# Side-chain replacements in a nanobody against an RNA polymerase alpha domain protein

The target is an RNA polymerase alpha subunit C-terminal domain-containing protein from Phocaeicola.

Target sequence: MGIVEKKLRTMAIRALCQGGFMKVNWCMRNEVKYTIESINVEVLIGTPDEDFKKYRGVGDKVLVEILKIRDKVKSLYNYD

Starting nanobody, numbered sequentially along the chain: EVQLVESGGGLVQAGGSLRLSCVASGIISERIVIAWYRQPPGNERDWVATIRRTRTSYADSVKGRFTVSRDNAKNTLYLQMNSLEPEDTATYYCWDSKRKIWGQGTLVTVSS

The two are predicted to dock like this:
Amino acid sequence: MGIVEKKLRTMAIRALCQGGFMKVNWCMRNEVKYTIESINVEVLIGTPDEDFKKYRGVGDKVLVEILKIRDKVKSLYNYD
Amino acid sequence: EVQLVESGGGLVQAGGSLRLSCVASGIISERIVIAWYRQPPGNERDWVATIRRTRTSYADSVKGRFTVSRDNAKNTLYLQMNSLEPEDTATYYCWDSKRKIWGQGTLVTVSS
């Protein structure tokens, strides 16, 4: 994963934390490395795509990263 | 093709109760996340409650007052709203997260 992709992923995680969708522990001061403590799975999956844009820093590119995370969560928790 | 229809809205005094229904025109798997949203007049749509199977989640502003449930035999979800406040005034929608479809909405007005 390239530097730009890592920054977009970090921005997506920050936005999801700000919106109450998850809690994370940042393992490094640069905030690129993190450990996920909890995910509000049903709320994350039940949020319409464009509603994520109301959170700070979420434009089209960050939204794509958020949706990738949601799809991974759907797979891990066996959601439709 | 699945459609969602909300009903049960109306005018109620503060402190009162209403039960909203969301009826699906086709079978909705209980593995699908269904949510209730509301849009107050002139404001953005807000999340209210979410259900998948028996797992439920609620917005802080409605916790303890609202209860979401489902009747699989009737393809219907319910939102029981108790201790209603004027701030609960909104059009209420149900949302199917897999099919990405909204119902038409049902208006709830809470007077003081």
């Amino acid at each position: 994963m390239g530097i730009v992709e890592k920054k977009l992923r970090t921005m997506a995680i920050r936005a999801l934390c700000q919106g109450g969708f998850m809690k994370v522990n940042w393992c490094m001061r640069n905030e690129v490395k993190y450990t996920i403590e909890s995910i509000n799975v049903e709320v994350l999956i039940g949020t319409p795509d464009e509603d994520f844009k109301k959170y700070r820093g979420v434009g089209d590119k960050v939204l794509v990263e958020i949706l990738k995370i949601r799809d991974k969560v759907k797979s891990l928790y066996n959601y439709d | 093709e699945v459609q969602l229809v909300e009903s049960g809205g109306g005018l109620v005094q503060a402190g009162g109760s209403l039960r909203l229904s969301c009826v699906a025109s086709g079978i909705i798997s209980e593995r699908i996340v269904i949510a209730w949203y509301r849009q107050p007049p002139g404001n953005e749509r807000d999340w209210v409650a979410t259900i998948r199977r028996t797992r439920t989640s609620y917005a802080d502003s409605v916790k303890g007052r609202f209860t979401v449930s489902r009747d699989n035999a009737k393809n219907t979800l319910y939102l029981q709203m108790n201790s209603l406040e004027p701030e609960d005034t909104a059009t209420y929608y149900c949302w199917d997260s897999k099919r990405k479809i909204w119902g038409q909405g049902t208006l709830v007005t809470v007077s003081s």

All structures and binding effects described here are computed rather than measured.

## R52M + K98N

The binder with R52M + K98N is expected to bind less avidly than the starting design, which remains the current lead. Originally, R52 in CDR2 hydrogen-bonds to the backbone of target N78 and rests against target Y79, while K98 in CDR3 lies against target D80. The variant has no reliable modelled placement, and the two effects cannot be separated.

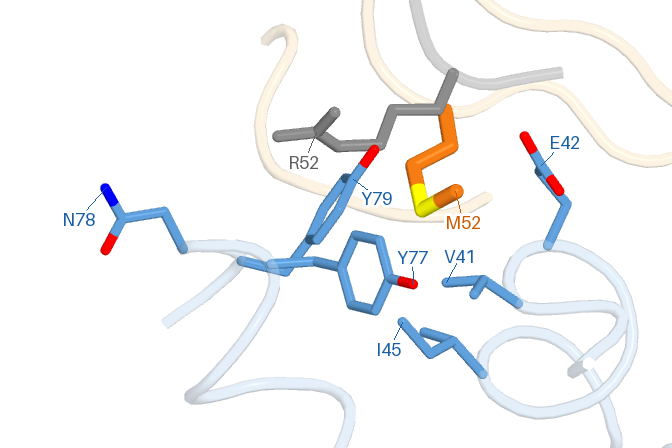
R52M, with the old side chain gray, the new one orange, and target residues including E42, N78 and Y79 blue. Each close-up shows one of several predicted models, with close polar atoms joined by dashes; only those that persist from model to model count as bonds in the text.

## R52Y

R52Y is predicted to strengthen binding and becomes the current lead. The tyrosine gives up the bond to target N78 but lies against target E42 and Y79. In CDR1, binder S29 gains a hydrogen bond to target D80, and binder R31 gains bonds to target N78 and the D80 backbone. The benefit may therefore be partly indirect.

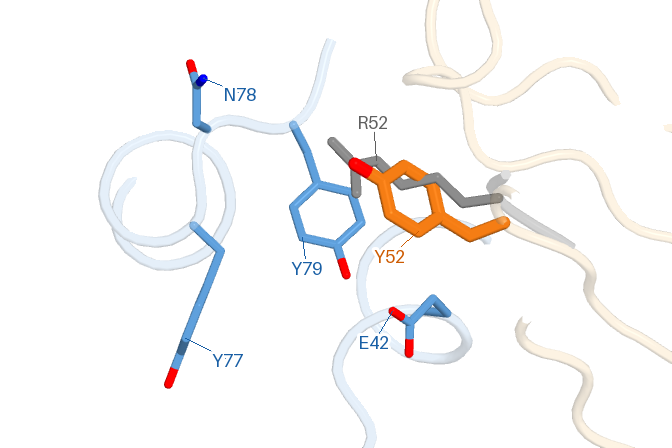
R52Y beside target E42, Y77, N78 and Y79.

## Y52Q + K98R

After Y52Q + K98R, the modelled interface is much less stable, and the current lead stands. Glutamine removes the ring that meets target E42 and Y79, while arginine puts a bulkier cation where lysine meets target D80. No dependable complex emerges to show which matters more.

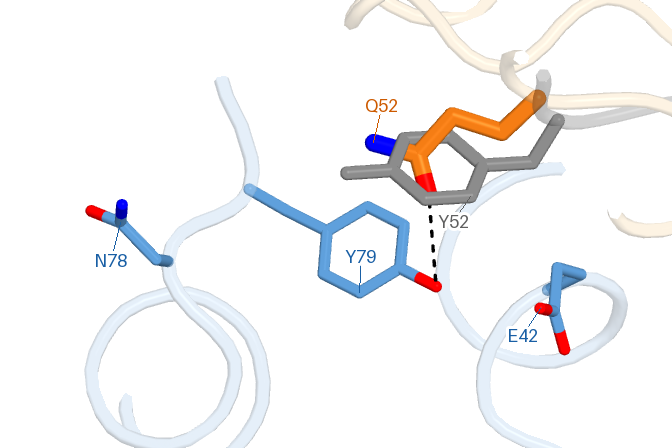
Y52Q with target E42, N78 and Y79.

## S97R

S97R is predicted to be very harmful to binding and is not kept. The small CDR3 serine sits against I45 in a target helix. Arginine may be too large for that space, although the variant's position on the target is too uncertain to confirm this.

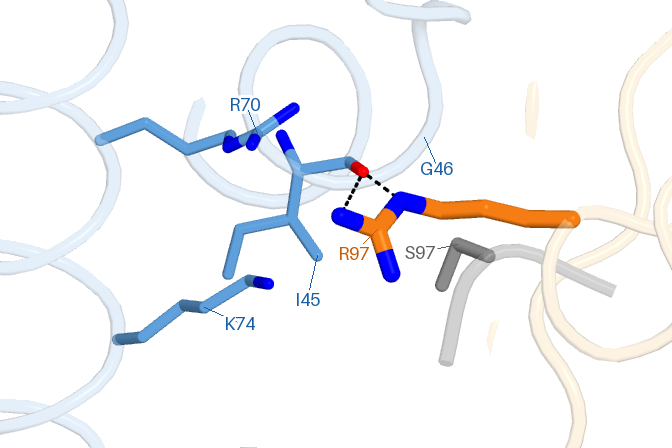
S97R near target I45, G46, R70 and K74.

## I32V + S57H

I32V + S57H gives a binder computed to be tighter than the current lead, and both replacements carry forward. In CDR2, S57 only grazes target N40 and V43, whereas histidine reaches far enough to hydrogen-bond to target E42 and lean on V43. Binder position 32 stays in marginal contact with target D80. Histidine is the likelier contributor, but it is not tested alone.

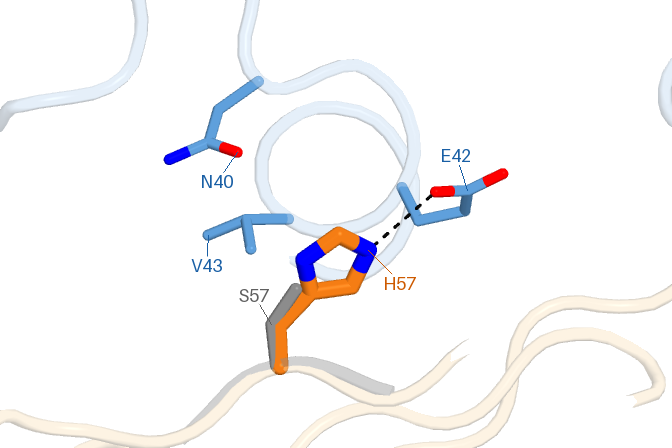
S57H beside target N40, E42 and V43.

## Y52G + R53K

Modelling estimates that Y52G + R53K boosts binding greatly, making this variant the current lead. Glycine surrenders most of the tyrosine's contact with target E42 and Y79. However, where binder R53 has no lasting contact, K53 hydrogen-bonds to the backbone of target Y77, lies against target Y79 and bonds to it through its own backbone.

Binder R55 and H57 also settle against target E42, while binder S29 loses its bond to target D80. Glycine plausibly gives CDR2 the room or flexibility to bring its neighbour onto the target.

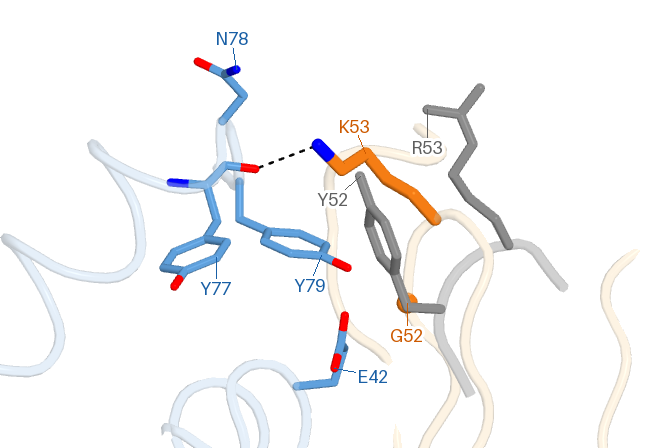
Y52G + R53K with target E42, Y77, N78 and Y79.

## T50E + H57T

The binder with T50E + H57T is expected to bind far less avidly than the current lead and is set aside. Both original CDR2 residues touch target E42. Glutamate would bring a like charge close to it, and threonine may be too short to retain the histidine's hydrogen bond. Without a trustworthy bound structure, both explanations remain conjecture.

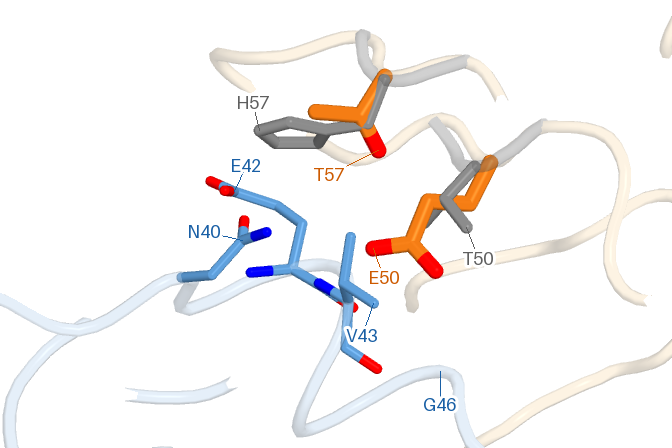
T50E + H57T, laid onto the earlier design's pose, with target N40, E42, V43 and G46.

## G52K

G52K is predicted to weaken binding sharply, so glycine stays. The lysine contacts target E42 and Y79, and binder V33 gains contact with target G46. Yet binder K53 loses both hydrogen bonds and its packing against target Y79. Filling position 52 apparently displaces a more valuable neighbour.

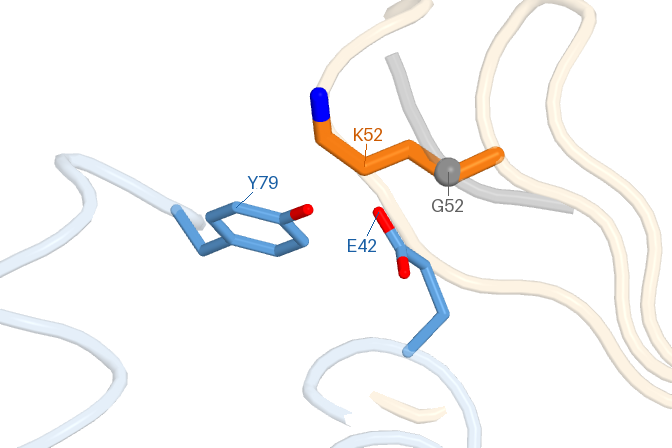
G52K beside target E42 and Y79.

## G52Y + H57F

The interface after G52Y + H57F is computed to be far less stable, and neither replacement is kept. With tyrosine back against target E42 and Y79, binder S29 regains its bond to target D80, but binder K53 loses its hold on target Y77 and Y79. Phenylalanine preserves the packing against target E42 and V43, although its ring cannot supply histidine's hydrogen bond. Either loss could contribute.

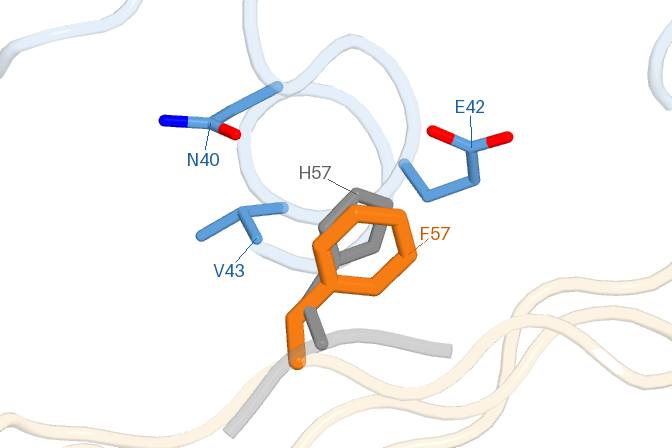
H57F with target N40, E42 and V43.

## G52R

For predicted binding, G52R is strongly detrimental, leaving the current lead unchanged. The restored starting residue rests on target E42 and Y79, but binder K53 loses both hydrogen bonds and binder R31 loses its backbone pairing with target D80. As with lysine, a positive charge near target E42 does not appear to repay the disruption.

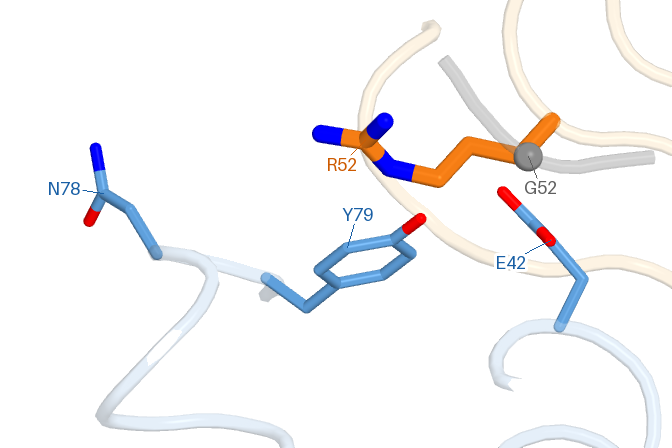
G52R near target E42, N78 and Y79.

## S97I

S97I yields a binder predicted to be much looser than the current lead and is dropped. Isoleucine might seem a natural partner for target I45, which the serine touches, yet no credible bound arrangement results. With a charged and a hydrophobic replacement both faring poorly, limited space is the simplest inference.

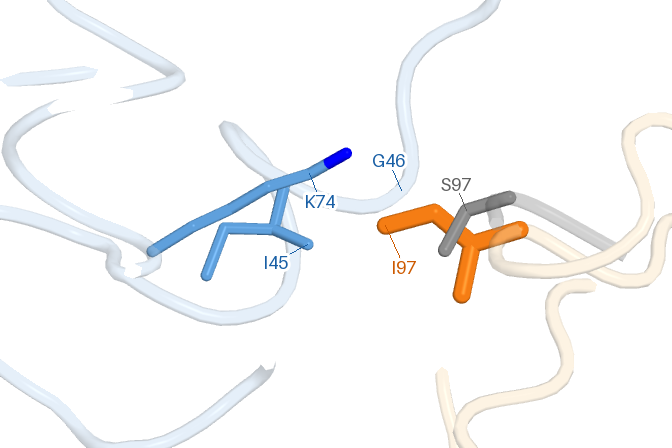
S97I beside target I45, G46 and K74.

## S97R + K98Y

Modelling estimates that S97R + K98Y greatly diminishes binding, and the current lead is retained. The pair enlarges the residue against target I45 and removes the positive charge beside target D80. The variant cannot be placed with confidence. Given its earlier result, S97R could account for the decline, so the effect of K98Y is unresolved.

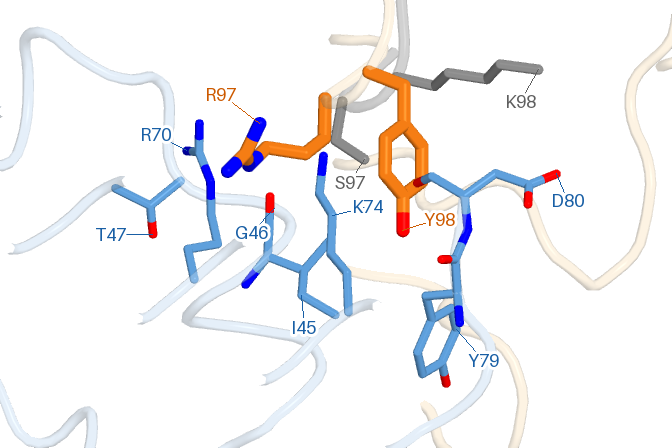
S97R + K98Y, laid onto the earlier design's pose, with target residues including I45, G46, Y79 and D80.

## A35L + G52S

The binder with A35L + G52S is expected to bind far less avidly and is not carried forward. Locally, contacts grow: leucine presses on target G46, which alanine only brushes, and serine hydrogen-bonds to target E42 and Y79. However, binder Y37 loses its bond to the target G46 backbone, and the binder K53 backbone loses its bond to target Y79. Added bulk at either site may disturb these established bonds.

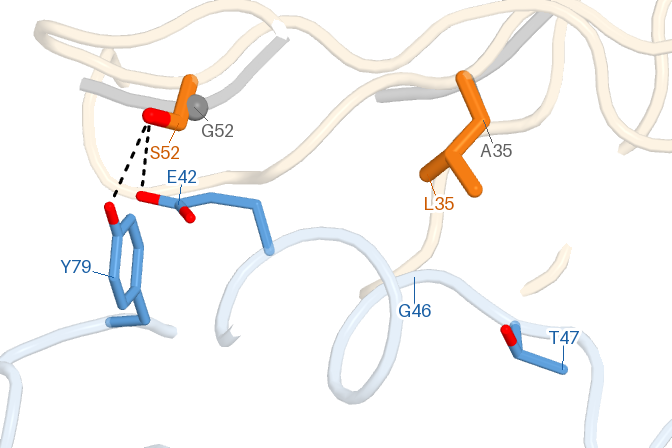
A35L + G52S with target E42, G46, T47 and Y79.

## R31W

R31W is predicted to weaken binding and is not adopted. In CDR1, R31 forms a salt bridge and a backbone pairing with target D80, and hydrogen-bonds to the backbone of target N78. Tryptophan keeps none of these and merely skims target Y79, while binder K98 loses contact with target D80. Aromatic bulk seems a poor substitute for charge here.

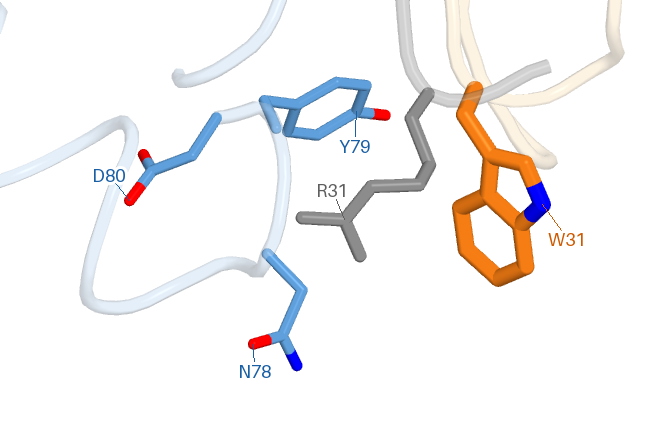
R31W beside target N78, Y79 and D80.

## G52R + T54D

After G52R + T54D, the modelled interface is much less stable, so the current lead stands. Binder position 54 makes no persistent contact as either residue. Arginine again meets target E42 and Y79, and binder R31 and K53 lose the same hydrogen bonds as with G52R alone. The aspartate evidently offers no rescue.

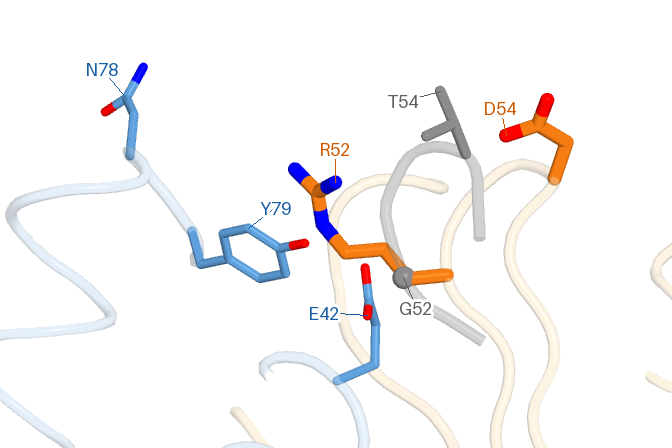
G52R + T54D with target E42, N78 and Y79.

## R31T

R31T is predicted to be very harmful to binding and is discarded. The short, neutral threonine forfeits the arginine's contacts with target N78 and D80 and scarcely reaches target Y79. The backbone bond from binder K53 shifts from target Y79 to E42, and binder R55 loses its packing against E42. This suggests that R31 also helps to seat CDR2.

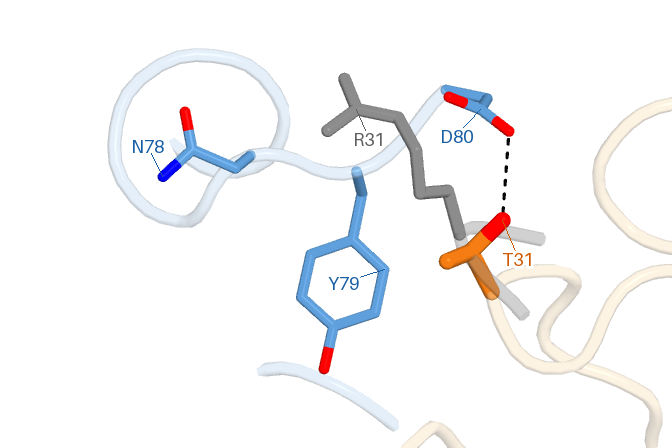
R31T near target N78, Y79 and D80.

## The final design

The best design carries I32V + R52G + R53K + S57H. It is predicted to bind far better than the starting nanobody, and its interface is modelled with confidence.

Final sequence: EVQLVESGGGLVQAGGSLRLSCVASGIISERVVIAWYRQPPGNERDWVATIGKTRTHYADSVKGRFTVSRDNAKNTLYLQMNSLEPEDTATYYCWDSKRKIWGQGTLVTVSS

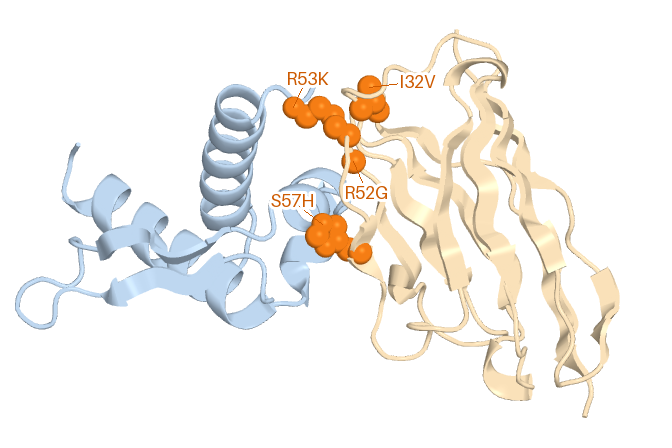
The final complex, with the target pale blue, the binder pale orange and side chains that differ from the start as orange spheres.

## What this target wants from a binder

Along target Y77 to D80, the predictions favor positive side chains and backbone hydrogen bonds. Binder R31 pairs with the acidic target D80, while binder K53, with glycine beside it at 52, engages target Y77 and Y79. At target E42 and V43, they favor a residue that both packs and hydrogen-bonds, as binder H57 does.

Binder Y37 and W95 bond to the backbone of target G46 and, with W102, lie against target P48. Binder W47 covers target V43, and binder K100 forms a salt bridge with target D49. These positions are never varied, so their importance is inferred from contacts alone.

The predictions argue against enlarging binder S97, replacing R31 with a neutral residue, or adding a side chain at 52 once K53 is present. Less certainly, because the evidence comes from paired replacements, they disfavor an acid at binder position 50, bulk at 35 and the loss of histidine at 57. Above all, they disfavor new contacts that come at the cost of a neighbour's hydrogen bonds to the target backbone.